# Design review: a minibinder against a glyoxalase-like protein

The target is a glyoxalase-like domain-containing protein from Actinomycetes.

Target sequence: MTHRPFATYVTGTTDEYRLDVVNDPEVDTPQTVVYFTARDIDAACRQAQRLLDAVDGPADRFGELYVHDGDGTALYCDTIHLPA

Starting binder sequence: FNARFRQEVLEALRDRYGRRSAFDWDVVRSLLRRHVAERGPPRSVEEAVAYLVRAAARGELRVVRLQ

Predicted complex (target, then binder):
């Protein structure tokens, strides 16, 4: 298998995202998983921030944002932190 | 691997390849499990990232650009 390491994600459609909320960084399992749609990654990050702010949990919780590509694979996009 | 290590590795990869870069964690995890099998657990986030960057250069880890 000899394929290039980069691919372009096609845009112009609403994408399906997943936010994994991690309350305890010492374990592997997220406390809460939230699915949502957004127009682009910038919008997705803003919505993920709102969701992270709203979820009950410790002050040092963080989120991991994933997008689903065309074959359903979840791709890590960003880590979401609470503001100070 | 715990969530702290996952987050540190993934953030470092994103920082290396730039904003709007996305990665398949299942592939990253499989590559890191290969590291464990070949030479033991990575001793640091930096060691793990260096291994993953080399794997990406070989086409074993796909770096996806987001729009």

All structures here, and the effect of every substitution, are computed predictions rather than measurements.

## 1. Candidate A22L

Compared with the starting design, which is the first baseline, A22L produces far looser predicted binding. Binder Ala22 sits in a short strand and rests against target Leu75. With leucine there, the binder has no reliable placement on the target. The likely reason is that the strand lies too close to the target to admit much more than a methyl group.

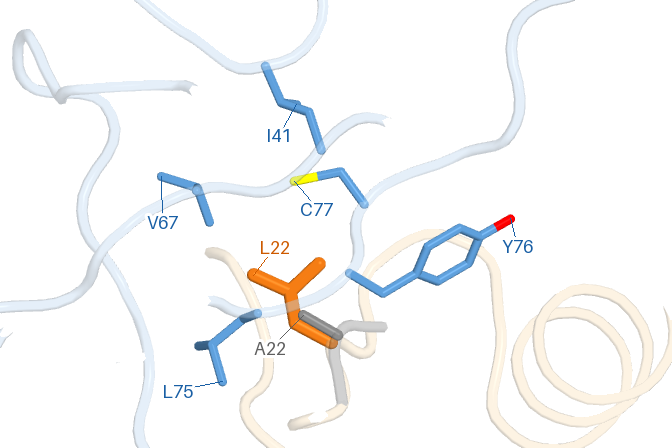
A22L, with the old side chain in gray, the new one in orange, and target residues including Leu75, Tyr76 and Cys77 in blue. The close-ups each come from a single predicted structure, whose polar contacts are dashed; a bond that most other predictions lack is treated as absent in the text.

## 2. Candidate A22R

A22R is predicted to leave the binder holding the target far less tightly. Arginine puts a long, charged side chain where alanine meets target Leu75, and again no dependable bound arrangement emerges. Leucine and arginine differ in chemistry but are both much larger than alanine, which points to limited room. Binder Ala22 stays.

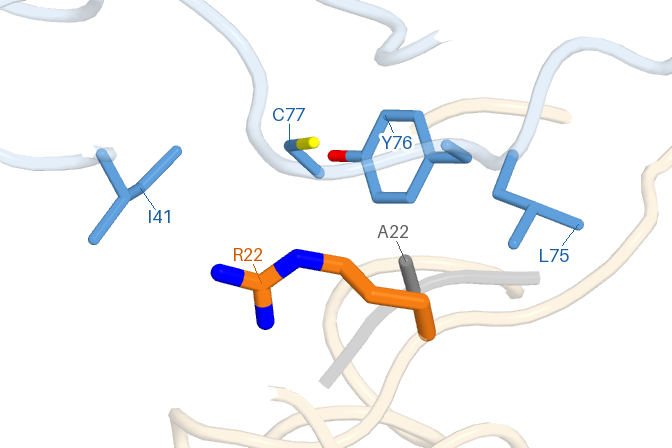
A22R beside target Ile41, Leu75, Tyr76 and Cys77.

## 3. Candidate R14E, F23P, R65K

The computed effect of R14E, F23P and R65K on binding is strongly negative, and none is kept. In the baseline, binder Arg14 forms a salt bridge with target Asp78, binder Phe23 shares a backbone hydrogen bond with target Tyr76, and binder Arg65 only grazes the target.

The candidate's placement is too uncertain to read contacts from. Glutamate could repel target Asp78, and proline lacks the backbone NH used in strand pairing, but these effects cannot be separated.

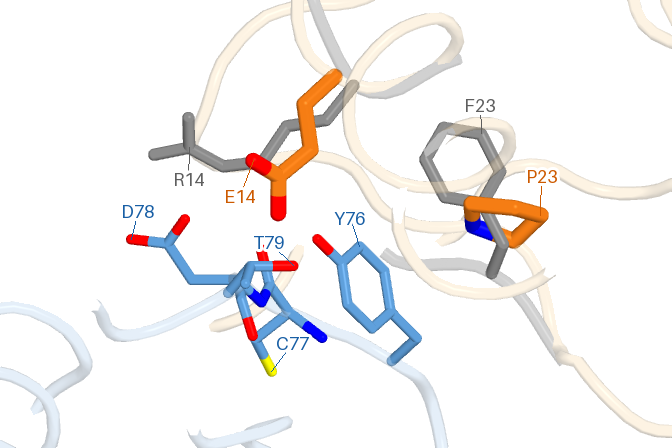
R14E and F23P, laid onto the baseline's pose, near target Tyr76, Cys77 and Asp78.

## 4. Candidate R62E

Introducing R62E leaves the binder's predicted affinity about unchanged. Binder Arg62, in a loop, forms a salt bridge with target Asp69, whereas glutamate finds no lasting partner. Binder Asp24 also loses touch with target Thr73. The salt bridge appears dispensable, perhaps because water competes well for these charges. The baseline stays.

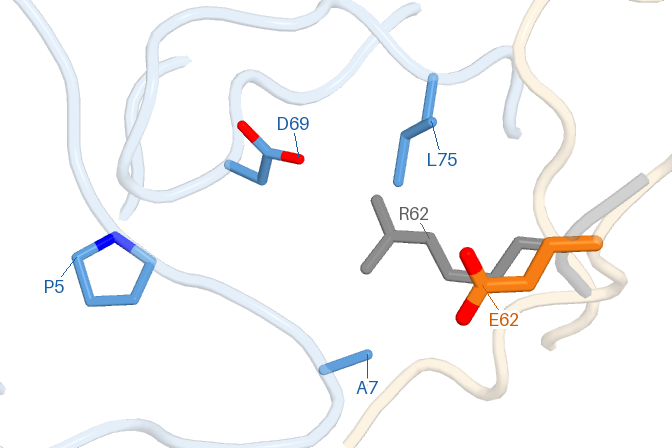
R62E with target Pro5, Ala7, Asp69 and Leu75.

## 5. Candidate Q7L, D24Y, L61P

Computed against the baseline, Q7L, D24Y and L61P are strongly negative for binding and are dropped. Binder Gln7, in the first helix, lies against target Phe62 and Thr79, and binder Asp24 against target Thr73, while binder Leu61 has no consistent contact. The candidate yields no trustworthy complex. Tyrosine may crowd the end of the strand, or proline may distort the binder's loop, but the cause is unresolved.

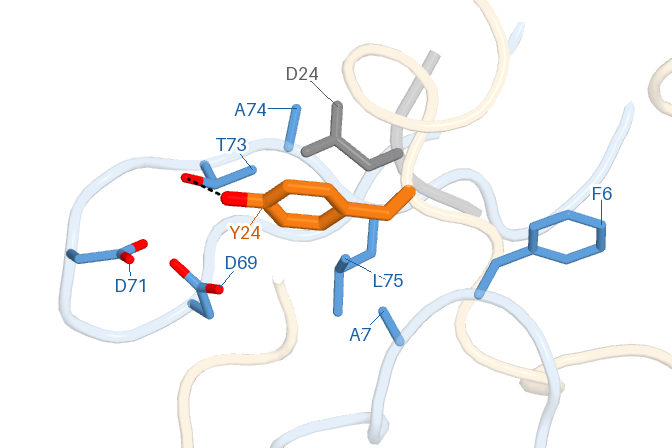
D24Y among target residues including Asp71, Thr73 and Ala74.

## 6. Candidate N2H, Q7Y, R20V

Relative to the baseline, N2H, Q7Y and R20V produce far looser modelled binding, with no well-defined docking. The substitutions disturb the hydrogen bond from binder Asn2 to target Glu26, place a bulky ring near target Phe62, and remove the charge that pairs binder Arg20 with target Asp42. Any of these could contribute, and none is carried forward.

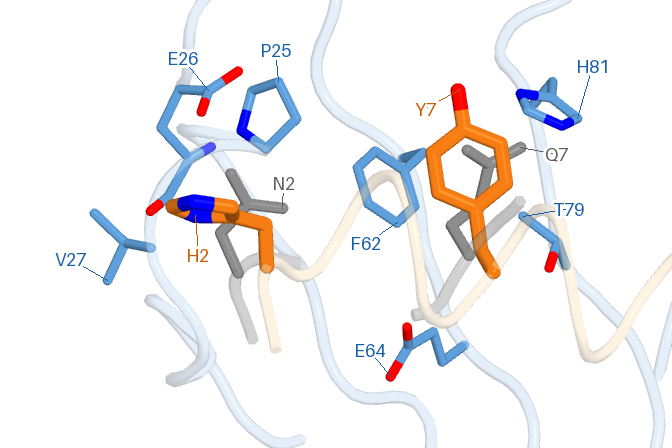
Q7Y and N2H near target residues including Glu26, Phe62 and Thr79.

## 7. Candidate R4L, L10M, R19Y

R4L, L10M and R19Y are expected to leave the binder attached about as tightly as before. Binder Leu4 gives up arginine's salt bridge to target Glu26 but keeps both the backbone hydrogen bond and the packing with target Pro25. Binder Met10 covers target Tyr76 as leucine does. Binder Tyr19 loses the salt bridge to target Asp42 and only brushes Cys77.

Elsewhere, binder Arg6 gains contact with target Tyr76, and binder Ala22 shifts from target Leu75 to Cys77. Either the lost salt bridges matter little or the new packing offsets them. The starting design remains the baseline.

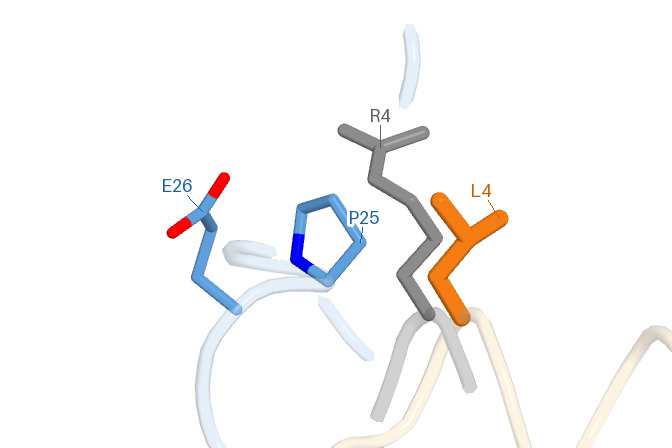
R4L beside target Pro25 and Glu26.

## 8. Candidate Q7R, E11M, R62E

The predicted effect of Q7R, E11M and R62E on binding is positive. Binder Arg7 lies on target Phe62 and Thr79, as glutamine does. Binder Met11 stays against target Thr79 but forgoes glutamate's hydrogen bonds to Thr79 and His81. Binder Glu62 trades the salt bridge with target Asp69 for a glancing contact with Ala7, and binder Ala3 loses contact with target Val22.

These contacts do not explain the gain. Since R62E alone is neutral, the helix substitutions are the likelier source, perhaps because their long side chains suit the partly nonpolar surface. All three enter the baseline.

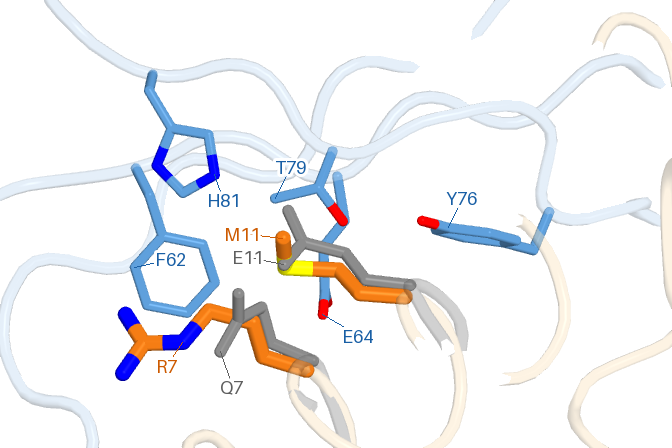
Q7R and E11M facing target residues including Phe62, Thr79 and His81.

## 9. Candidate N2I, Y17I, V64Q

Introducing N2I, Y17I and V64Q greatly decreases predicted affinity, so the baseline holds. Binder Ile2 loses asparagine's hold on target Glu26, and neighbouring Ala3 loses its backbone hydrogen bonds to target Pro25 and Val27. Binder position 17 has no stable contact either way, and binder Gln64 still meets target Leu75, though with a polar side chain.

New contacts with target Tyr66 and Tyr76 do not compensate. Release of the binder's N-terminus is a plausible cause, although no substitution is isolated.

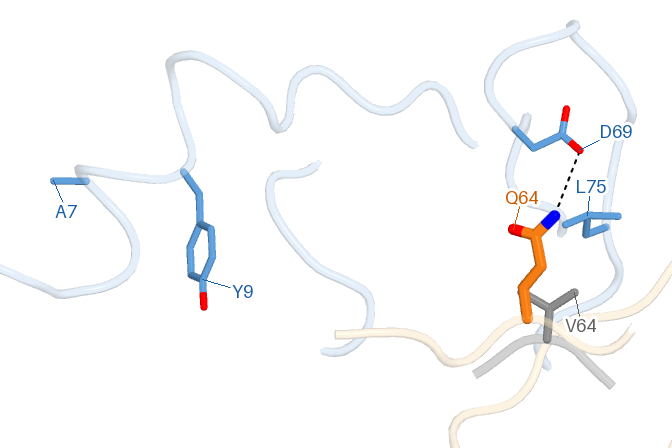
V64Q with target Ala7, Tyr9, Asp69 and Leu75.

## 10. Candidate N2P, R7K, R65P

Computed against the baseline, N2P, R7K and R65P come out negative for binding and are not kept. Binder Pro2 touches target Glu26 without asparagine's hydrogen bond, while binder Lys7 preserves the contacts with target Phe62 and Thr79. In the current baseline, the backbone of binder Arg65 hydrogen-bonds to target Ala7 and Tyr9, and proline loses this pairing. The missing hydrogen bonds make the prolines the more likely cause.

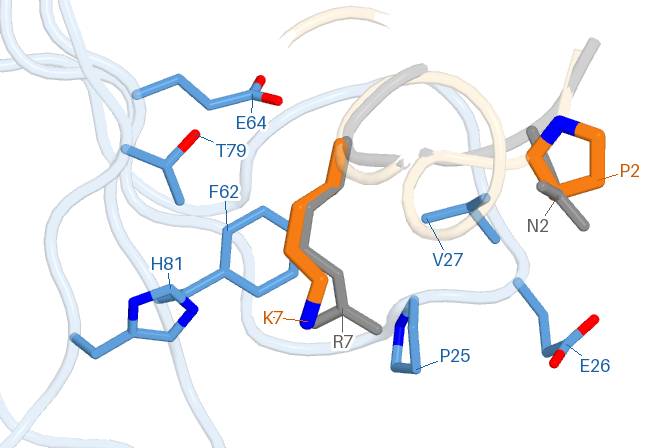
R7K and N2P near target residues including Glu26, Phe62 and Thr79.

## 11. Candidate A3M, R7W, E62Q

Compared with the baseline, A3M, R7W and E62Q produce much looser predicted binding and are discarded. Binder Ala3 nestles against target Pro25, with backbone bonds to Pro25 and Val27, so methionine may not fit. Tryptophan may likewise be too broad for arginine's place on target Phe62, whereas binder Glu62 has little contact to lose. With no credible bound structure, crowding remains an inference.

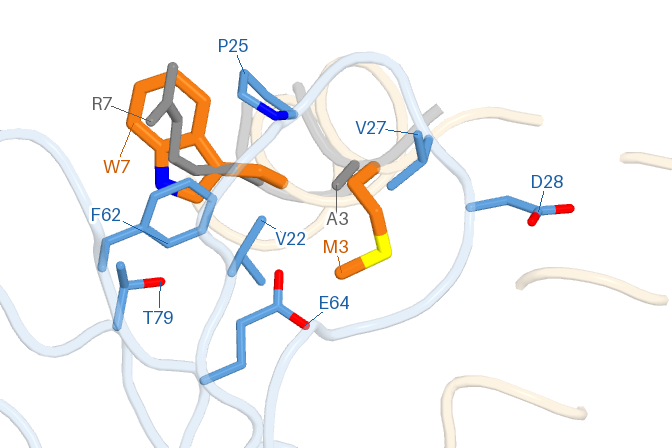
A3M and R7W with target residues including Pro25, Val27, Phe62 and Thr79.

## 12. Candidate R6V, G59P, R65I

R6V, G59P and R65I are predicted to leave the binder far less tightly bound, and its position becomes uncertain. Binder Arg6 hydrogen-bonds to the backbone of target Asp28 and forms a salt bridge with target Glu64, which valine's side chain cannot do. Binder Gly59 makes no regular contact, but proline there, or isoleucine at 65, could shift the loop that pairs with target Ala7 and Tyr9. The baseline is unchanged.

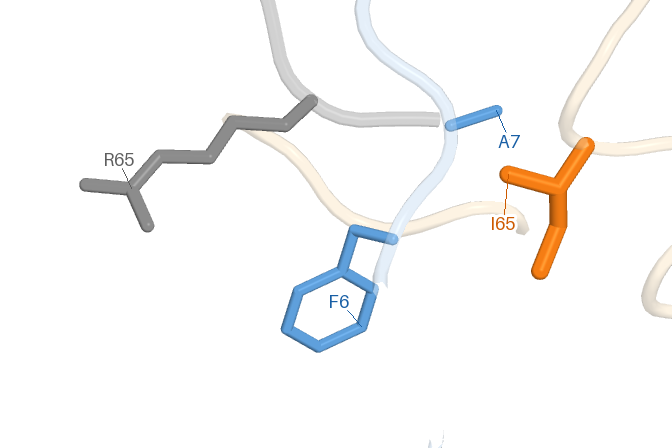
R65I, laid onto the baseline's pose, beside target Phe6 and Ala7.

## 13. Candidate R7N, L10I, R14H

The modelled effect of R7N, L10I and R14H on binding is negative. Binder Asn7 gains a hydrogen bond to target Thr79 but no longer reaches Phe62. Binder Ile10 stays on target Tyr76. Binder His14 keeps the bond to the backbone of target Cys77 but loses Asp78, which pairs with binder Arg19 instead.

Packing also shifts, with gains at binder Ala3 and Arg6 and losses at Met11 and Ala22. Shorter side chains may cover this surface less well. None is retained.

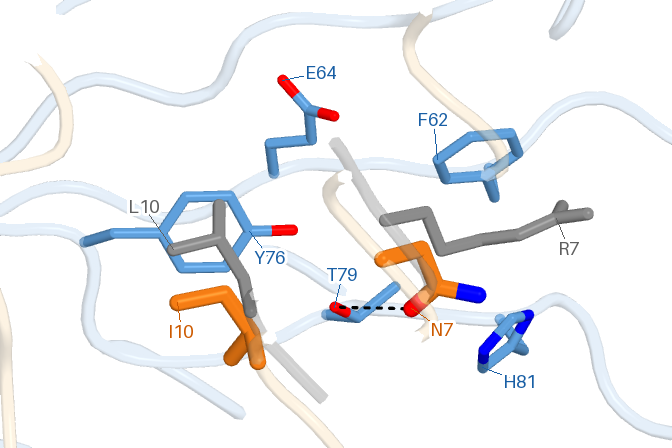
R7N and L10I facing target residues including Phe62, Tyr76 and Thr79.

## 14. Candidate R14I

Introducing R14I increases the binder's predicted affinity. Arginine's salt bridge to target Asp78 and its hydrogen bond to the backbone of target Cys77 give way to isoleucine packed against Cys77. Binder Asn2, Ala3 and Arg6 gain packing with target Val27, Val22 and Tyr76 respectively, while Arg6 keeps only its salt bridge at target Glu64.

The gain belongs to this single substitution. A compact nonpolar side chain probably costs less to bury than a charge and may let the helix settle better. R14I joins the baseline.

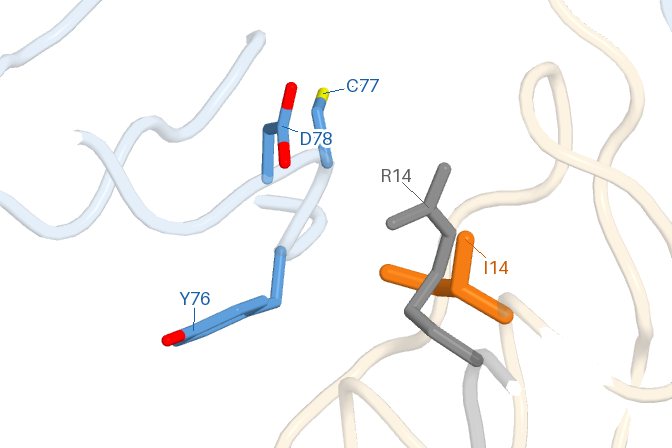
R14I beside target Tyr76, Cys77 and Asp78.

## 15. Candidate R4K, F23L, L66Q

Computed against the baseline, R4K, F23L and L66Q are strongly negative for binding, with no convincing complex, and are set aside. Lysine conserves the charge facing target Glu26. Leucine could keep the backbone bond to target Tyr76, though the lost ring may support the binder's fold. L66Q puts a polar amide where leucine meets nonpolar target Ile41 and Cys77, the clearest chemical mismatch, although it is not tested alone.

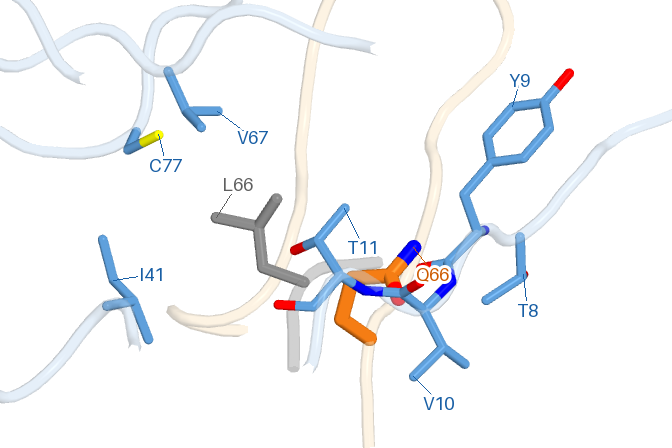
L66Q, laid onto the baseline's pose, near target residues including Ile41 and Cys77.

## 16. Candidate V64P

Compared with the baseline, V64P produces far looser predicted binding. Binder Val64 lies against target Tyr9 and Leu75, whereas proline reaches only Leu75. Farther away, binder Asn2 loses target Val27, and binder Arg6 loses its hydrogen bond to target Asp28. Proline's constrained backbone may reshape the loop and shift the whole binder. Valine stays.

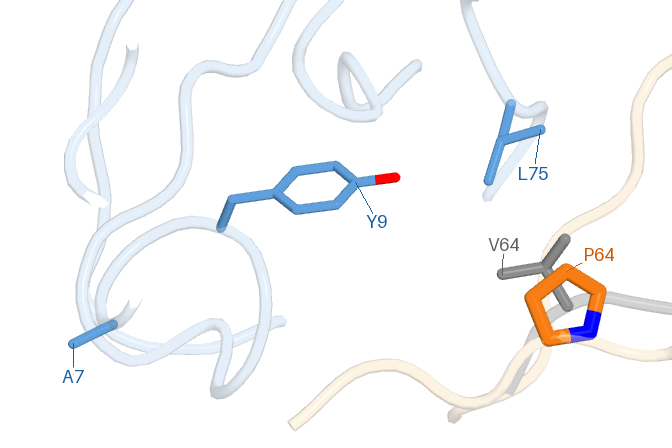
V64P with target Ala7, Tyr9 and Leu75.

## The resulting design

The best design is candidate 14, which carries Q7R, E11M, R14I and R62E. It is predicted to bind far better than the start, with a confidently modelled interface.

Final binder sequence: FNARFRREVLMALIDRYGRRSAFDWDVVRSLLRRHVAERGPPRSVEEAVAYLVRAAARGELEVVRLQ

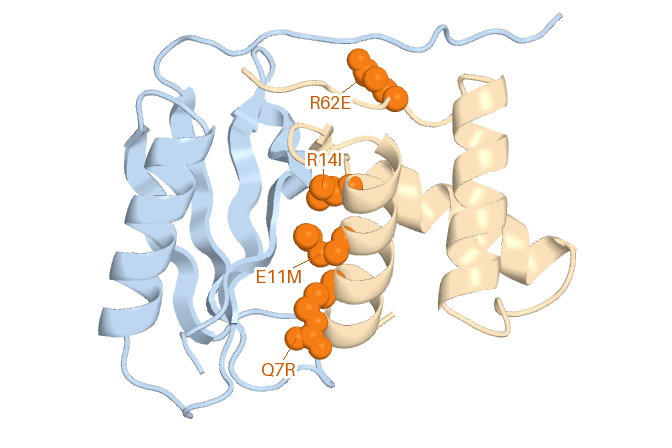
The final complex, with the target in pale blue, the binder in pale orange, and side chains that differ from the start as orange spheres.

## What this target wants from a binder

The predictions favor a helix anchored on the target's Pro25 to Asp28 loop by a hydrogen-bonding Asn2, a small Ala3 and the backbone of binder position 4, with binder Arg6 reaching target Asp28 and Glu64. Further along, they favor arginine at binder position 7 over target Phe62, and nonpolar side chains at 10, 11 and 14 along target Tyr76 to Thr79. Only the benefit of Ile14 is shown in isolation.

Beyond the helix, they favor a small residue at binder position 22 and backbones free to pair at 23 and 65, with target Tyr76 and with Ala7 and Tyr9 respectively. Nonpolar binder Val64 suits target Tyr9 and Leu75, and binder Leu66 suits target Ile41 and Cys77. Salt bridges appear more negotiable: those from binder positions 4, 14, 19 and 62 can be given up without a net predicted loss, while those from Arg6 and Arg20 are removed only in combinations that fare badly.

The predictions argue most directly against bulk at binder position 22 and proline at 64. Less certainly, because the evidence comes from combined substitutions, they disfavor replacing Asn2, enlarging Ala3, aromatic rings at 7, polar side chains at 64 or 66, and proline at 23 or 65.